# Changing a nanobody against OmpA/MotB, trial by trial

The target is OmpA/MotB from Pseudomonadota, possibly a single domain of the protein.

Target sequence: MLKPEGRAKLDDLAGKVQGINLEVVIAVGHTDSTGAAAYNQALSVRRAEAVKAYLVSKGIESNRIYTEGKGLTQPVADNATREGRSKNRRVEVEVVGTRKN

Starting nanobody, numbered sequentially along the chain: QVQLVESGGGLVQAGGSLRLSCAASGSSFKLILLGWYRQAPGKQREVVATSFYDGDQNYADSVKGRFTISRDNDKNTVDLQMNNLKPEDTADYYCRAILSIIGGMTNYYWGQGTQVTVSS

The predicted pose of the binder on its target:
């Protein structure tokens, strides 16, 4: 389940979608380096799918939301620290489209 | 590295047809979106037709019934069959790709463009 601050960010993103000619929303899940690679791959997919489910509940068509997981392979912070691992446990979401005129 | 190569543009009389082709080559990737956009002189770039990873397709209203997008997943190509061309279809046509590189990140590509001129 998504935390409140994550939902607020996704609500803002869902609002932006209404103002554009949407091409695709891309959700990519990630983990820290704790645990096996196969486990982390599956977890990262589940995280991305949870974001997709939330965005669908906000009115975005499911066939416009691409999901995948990158497991532990794409860290953005130091896995040796608690703070770094927390930053690595994330879903990166991008809205791709063009402005309406 | 992934590269997009367009072909098929040219000069055609109104009422005629052209087929544009775009091939995506390079490293292993998953296809998220392939499509065609166009930009006429002095106008903003606009979507013509797109094909999504799940097979869904979208067309601009101005080309519905005249243009058909198709793709070949074995060749990683996307074609635009343009029938009953009108002078208003004159533009530079650009291939657009959004790809997930296997072992890498999502990448966004535009082709170099191919000119289509429709004379009356």
């Amino acid at each position: 389940m998504l935390k409140p601050e994550g939902r607020a960010k996704l609500d803002d993103l869902a609002g932006k979608v209404q103002g554009i000619n949407l091409e695709v929303v891309i959700a990519v899940g990630h983990t820290d380096s704790t645990g096996a690679a196969a486990y982390n791959q599956a977890l990262s997919v589940r995280r991305a799918e949870a974001v997709k489910a939330y965005l669908v509940s906000k009115g975005i068509e499911s066939n416009r939301i691409y999901t995948e997981g990158k497991g532990l392979t794409q860290p953005v912070a130091d896995n040796a620290t608690r703070e770094g691992r927390s930053k690595n446990r994330r879903v990166e979401v991008e809205v791709v489209g063009t402005r309406k005129n | 590295q992934v590269q997009l190569v367009e072909s098929g543009g040219g000069l055609v009389q109104a009422g005629g047809s052209l087929r544009l082709s775009c091939a995506a080559s390079g490293s292993s990737f998953k296809l998220i979106l392939l499509g065609w956009y166009r930009q006429a002189p002095g106008k903003q770039r606009e979507v013509v037709a797109t094909s999504f990873y799940d097979g869904d397709q979208n067309y601009a209203d101005s080309v519905k019934g005249r243009f058909t997008i198709s793709r070949d997943n074995d060749k990683n190509t996307v074609d635009l069959q343009m029938n009953n061309l009108k002078p208003e279809d004159t533009a530079d046509y650009y291939c657009r790709a959004i790809l997930s590189i296997i072992g890498g990140m999502t990448n966004y590509y535009w082709g170099q463009g191919t000119q289509v001129t429709v004379s009356s």

All structures and binding outcomes here are computer predictions, not measurements.

## Trial 1: L33K+F52N

For binding the target, L33K+F52N presumably makes the binder inferior to the starting design, which remains the current lead. In the lead, CDR1's L33 rests against target E23, and CDR2's F52 against target E23 and R64. The variant has no reliable modelled pose. Losing hydrophobic surface may be the cause, though neither change can be blamed individually.

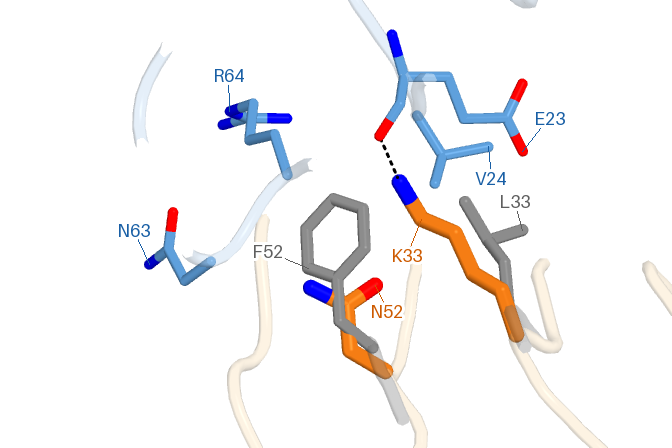
L33K+F52N near target E23, V24, N63 and R64, with old side chains gray, new ones orange and target residues blue. Only one of the repeated predictions is pictured each time, with dashes for its possible hydrogen bonds; the text follows the consensus of the predictions, so the two can differ.

## Trial 2: I102R

According to the structural model, I102R increases binding, and this variant becomes the current lead. Neither side chain at this CDR3 position keeps a steady target contact, so the gain has no direct explanation. Elsewhere, binder K30 now lies against target Y66, and binder T106 against target I26.

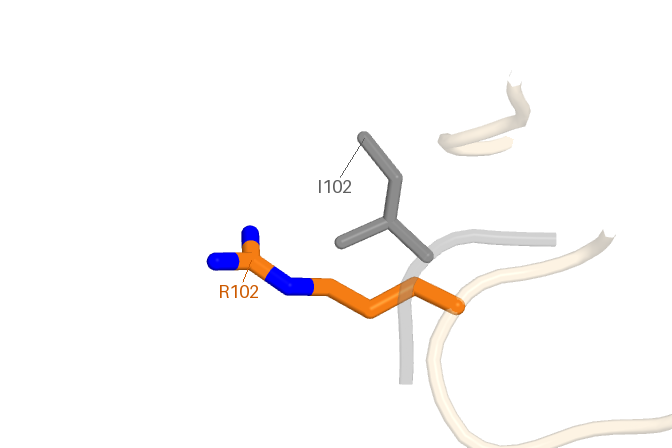
I102R, with no target residue near enough to draw.

## Trial 3: I98S

The binder with I98S is predicted to underperform the current lead by a wide margin. I98, in CDR3, sits against target E23 and V96, whereas the serine variant cannot be placed with confidence. Small, polar serine probably leaves that hydrophobic space unfilled.

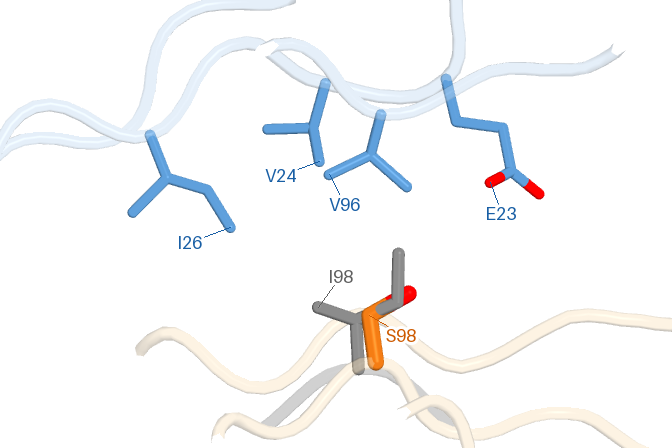
I98S laid onto the earlier design's pose, with target E23, V24, I26 and V96.

## Trial 4: I32V+D56G

I32V+D56G presumably leaves the binder on par with the current lead and is not kept. In CDR1, valine preserves isoleucine's contacts with target I26 and Y66. In CDR2, glycine gives up D56's hydrogen bond to target N63 and salt bridge with R64.

The pose shifts: binder K30 trades target Y66 for a salt bridge with E68, while binder L33 and F52 reach target V24 and Y66, respectively. Binder S100 loses its hydrogen bond to target E68, and binder T106 leaves target I26. Gains and losses may cancel.

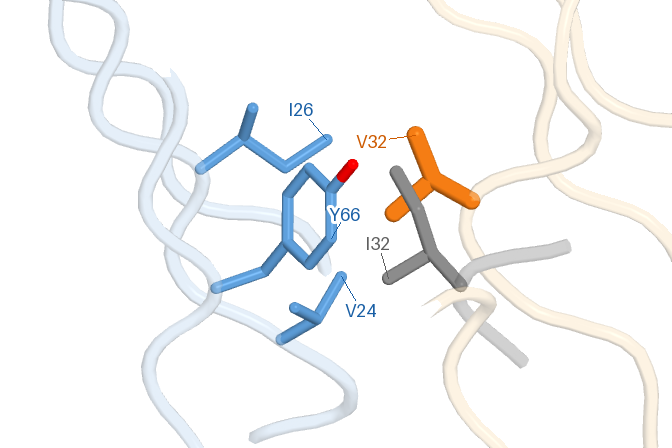
I32V beside target V24, I26 and Y66.

## Trial 5: S100D

In the model, S100D decreases binding relative to the current lead. CDR3's S100 hydrogen-bonds to target E68, but with aspartate no dependable pose emerges. A likely reason is repulsion between the new carboxylate and that glutamate.

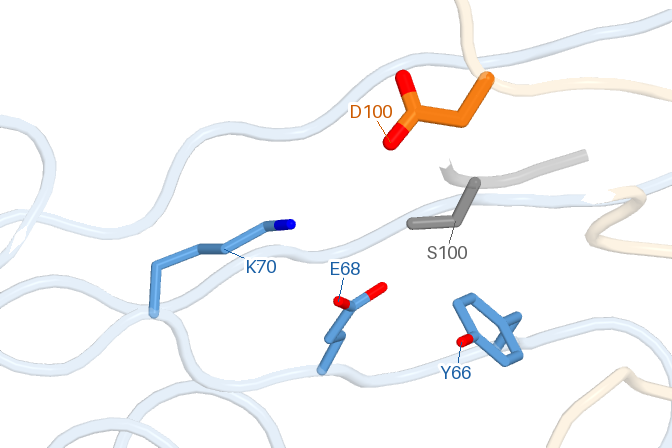
S100D near target Y66, E68 and K70.

## Trial 6: Y108E

The binder with Y108E is expected to fall far short of the current lead. Y108, in CDR3, hydrogen-bonds to target E94 and leans on V96; the variant's placement is uncertain. Glutamate offers less nonpolar surface and probably puts negative charge too close to E94.

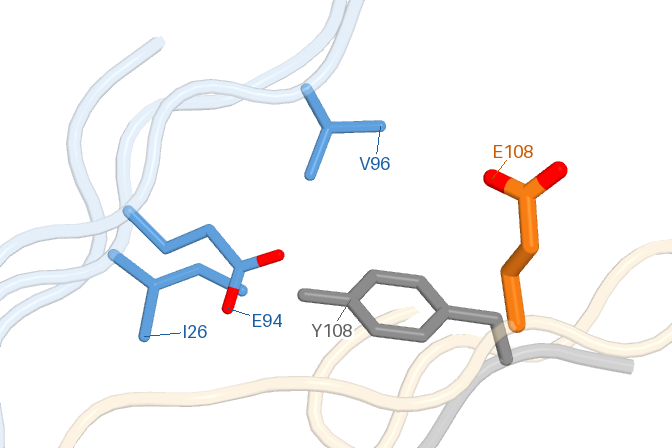
Y108E near target I26, E94 and V96.

## Trial 7: I98Y

As a binder, the I98Y variant is presumably much inferior to the current lead. Isoleucine fits against target E23 and V96, but tyrosine yields no convincing pose. Taken with I98S, this suggests a space suited to a medium aliphatic side chain and too tight for a large ring.

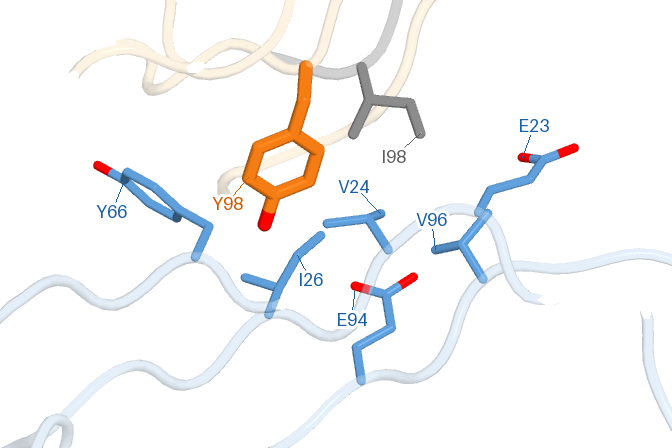
I98Y among target E23, V24, I26, Y66, E94 and V96.

## Trial 8: I32V+F52L

According to the model, I32V+F52L greatly increases binding, and both changes enter the current lead. Binder V32 retains target I26 and Y66. Binder L52 keeps phenylalanine's contacts with target V24 and R64 but drops E23.

As the pose shifts, binder K30 swaps target Y66 for a salt bridge with E68, binder L33 meets target V24, and binder D54 meets target Y66. Binder D56 loses its polar links to target N63 and R64. The smaller side chains may seat better on the target's strands, but neither change is tested alone.

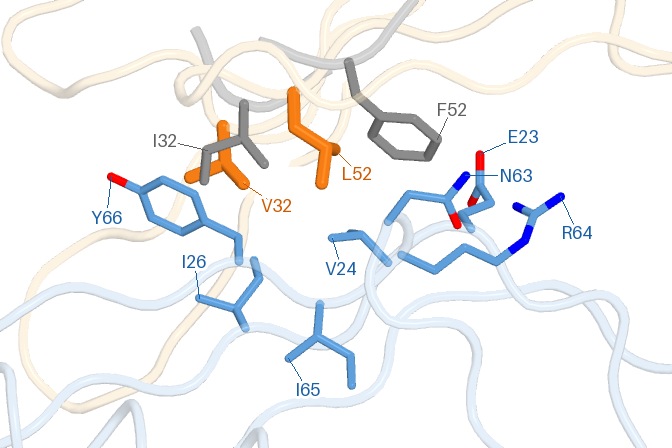
I32V+F52L with target E23, V24, I26, R64 and Y66 among the surrounding residues.

## Trial 9: V32H

The binder with V32H is predicted to underperform the current lead badly. Valine nestles against target I26 and Y66, while histidine leaves the pose unresolved. Both isoleucine and valine fit here, so the site seems to prefer a branched hydrophobe to a polar ring.

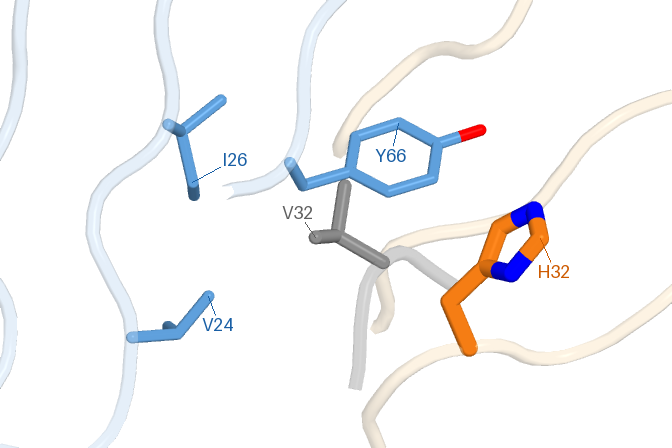
V32H beside target V24, I26 and Y66.

## Trial 10: R102K

In binding terms, R102K presumably puts the binder level with the current lead, which keeps its arginine. Both side chains only graze target Q74. Since lysine can replace arginine and arginine improves on isoleucine, positive charge or polarity may matter more here than any particular contact.

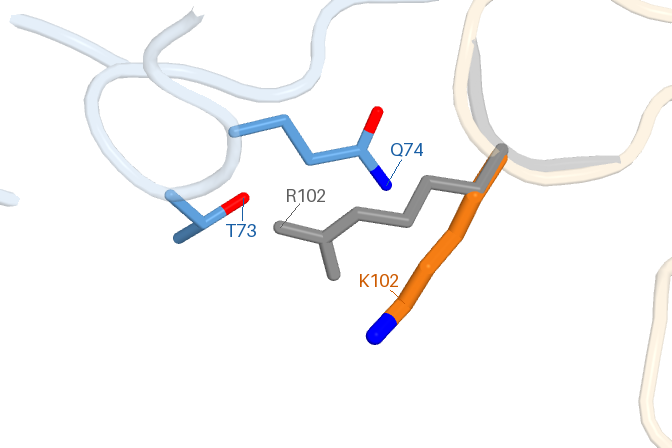
R102K near target T73 and Q74.

## Trial 11: Y53H

The structural model has Y53H weakening binding compared with the current lead. CDR2's Y53 rests on target Y66, which histidine merely brushes. The smaller, more polar ring probably covers the target's tyrosine less well.

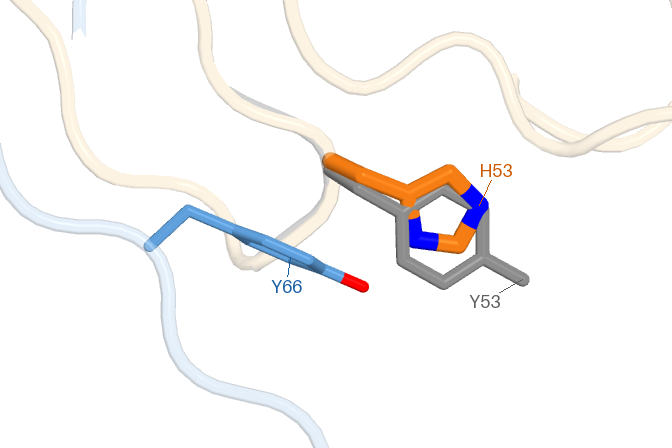
Y53H next to target Y66.

## Trial 12: L52F+S100D

The binder with L52F+S100D is expected to trail the current lead by a long way. In the lead, binder L52 contacts target V24 and R64, and binder S100 now lies against target I26. The variant finds no trustworthy pose. S100D is already unfavorable alone, so the effect of restoring phenylalanine cannot be separated out.

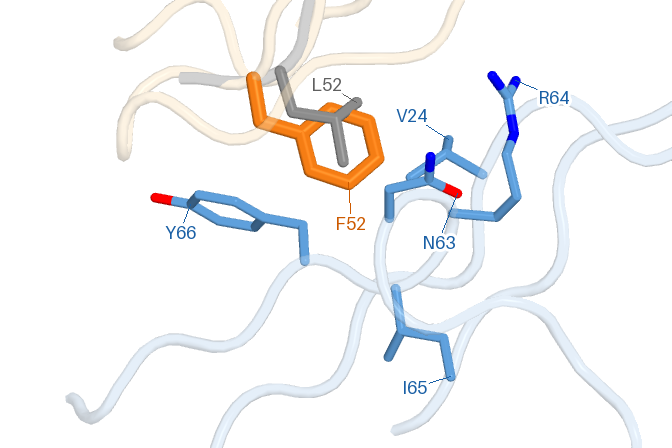
L52F near target V24, N63, R64, I65 and Y66.

## Trial 13: L52S

L52S presumably makes the binder far inferior to the current lead at engaging the target. Leucine covers target V24 and R64, and with serine the model cannot settle on a pose. This single change supports the inference from L33K+F52N that position 52 needs hydrophobic bulk.

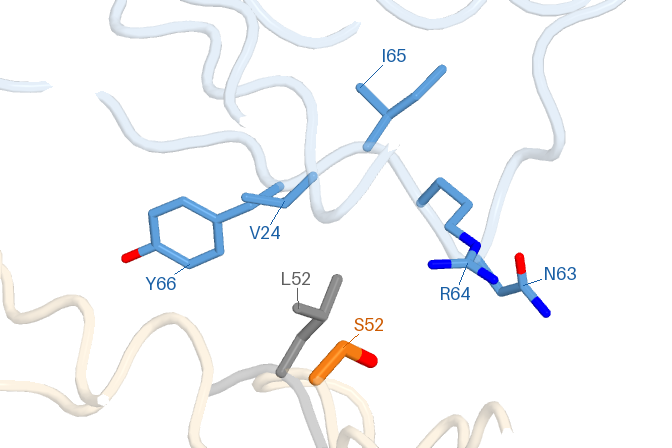
L52S near target V24, N63, R64, I65 and Y66.

## Trial 14: D54F+R96Y

According to the model, D54F+R96Y reduces binding below that of the current lead. In CDR2, phenylalanine touches target Y66 as aspartate does. In CDR3, R96's salt bridge with target E23 gives way to a hydrogen bond and packing from tyrosine.

Binder L33 and framework Y37 also lose target E23, and binder I98 loses target V24. Disruption around E23 is a plausible cause, although D54F may contribute.

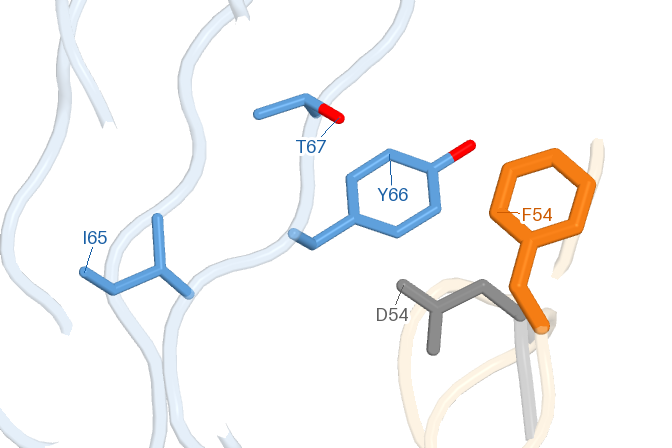
D54F beside target I65, Y66 and T67.

## Trial 15: K30Y+G104N

The binder with K30Y+G104N is predicted to do much worse than the current lead. CDR1's K30 forms a salt bridge with target E68, and CDR3's G104 skims target E92 and E94. The variant has no credible pose. The lost charge pair, reduced loop flexibility or both could be responsible.

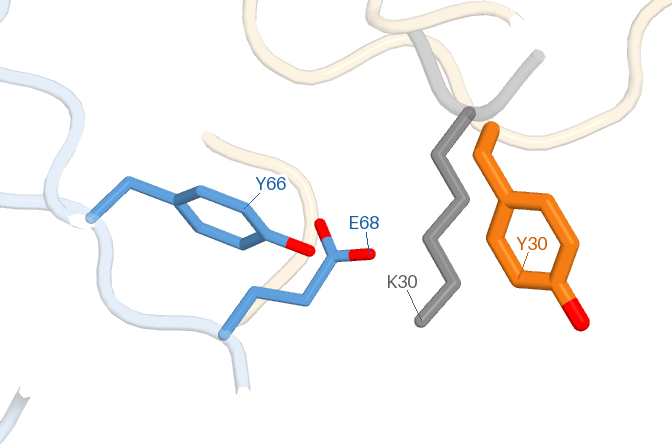
K30Y near target Y66 and E68.

## Trial 16: S100N

For target binding, S100N is presumably on par with the current lead, so serine stays. Both residues lie against target I26. Asparagine is about the size of aspartate, which suggests that the trouble with S100D is its charge, though that change is tested alone only on an earlier lead.

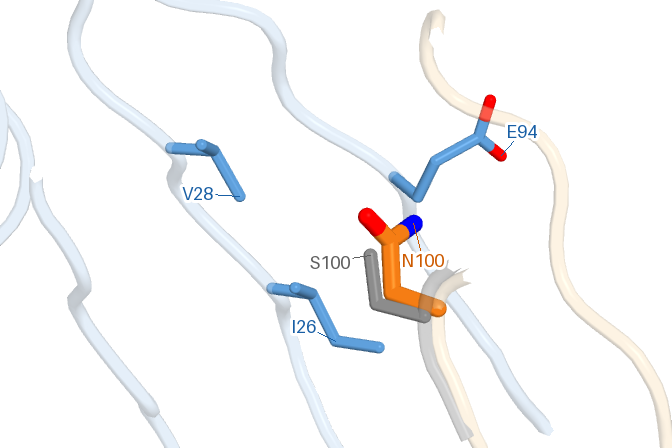
S100N near target I26, V28 and E94.

## Trial 17: Y108R

In the structural model, Y108R strengthens binding, giving a new current lead. Arginine rests on target V96 just as tyrosine does, so contacts alone do not explain the gain. Set beside Y108E, the result suggests that positive charge suits the neighborhood of target E94, although no salt bridge appears.

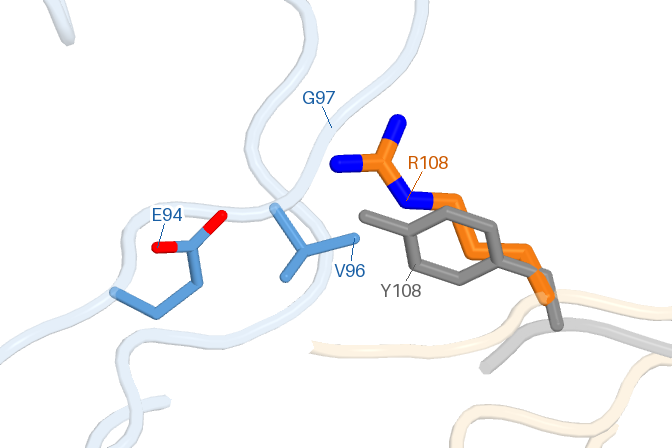
Y108R near target E94, V96 and G97.

## Trial 18: T106R

The binder with T106R is expected to roughly match the current lead, and the change is not carried forward. CDR3's T106 sits against target E94 and V96, whereas arginine holds no lasting contact.

Binder K30, S100 and N107 gain hydrogen bonds to target Y66, E68 and E94, respectively. Meanwhile, the backbones of binder Q57 and G104 lose theirs to target N63 and E92, and binder S100 leaves target I26. These exchanges appear to balance.

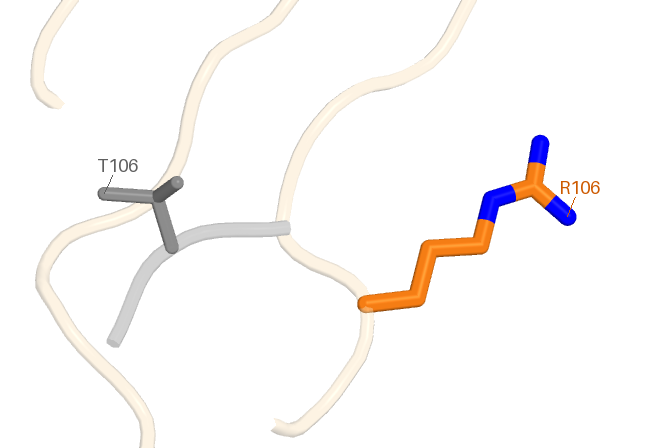
T106R, with the old binder laid onto the new pose and no target residue near enough to draw.

## The final design

The best design overall is the lead from trial 17, carrying I32V+F52L+I102R+Y108R. It is predicted to bind far better than the starting nanobody, with a confidently modelled interface.

Final sequence: QVQLVESGGGLVQAGGSLRLSCAASGSSFKLVLLGWYRQAPGKQREVVATSLYDGDQNYADSVKGRFTISRDNDKNTVDLQMNNLKPEDTADYYCRAILSIRGGMTNRYWGQGTQVTVSS

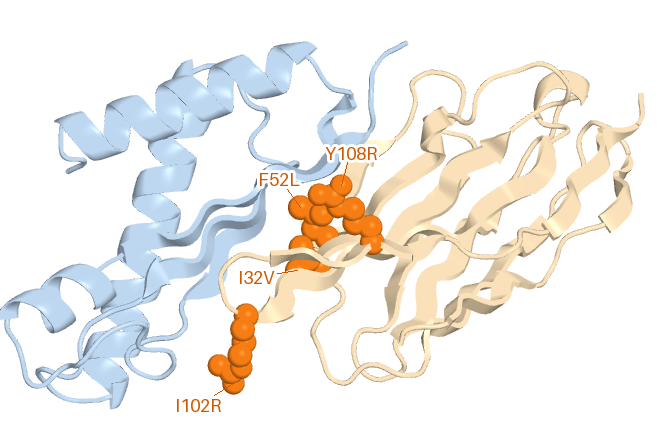
The final complex, with the target pale blue, the binder pale orange and side chains that differ from the start as orange spheres.

## What this target wants from a binder

The predictions favor medium aliphatic side chains over the target strand residues V24, I26, Y66 and V96. Binder V32, L33, L52 and I98 supply them, and binder Y53 adds an aromatic contact with target Y66.

Around that core, the model favors positive or hydrogen-bonding partners for the target's glutamates. Binder K30 pairs with target E68, binder R96 and Y37 hold target E23, and the backbone of binder G104 bonds to target E92. Binder Q57 and N58 add hydrogen bonds to target N63. Arginine is favored at binder position 108, arginine or lysine at 102, and neutral serine or asparagine at 100.

The predictions argue against acidic residues at binder positions 100 and 108, serine at 52 or 98, histidine at 32 or 53, and tyrosine at 98. Binder K30 and R96 also look worth keeping, although each is replaced only alongside another change.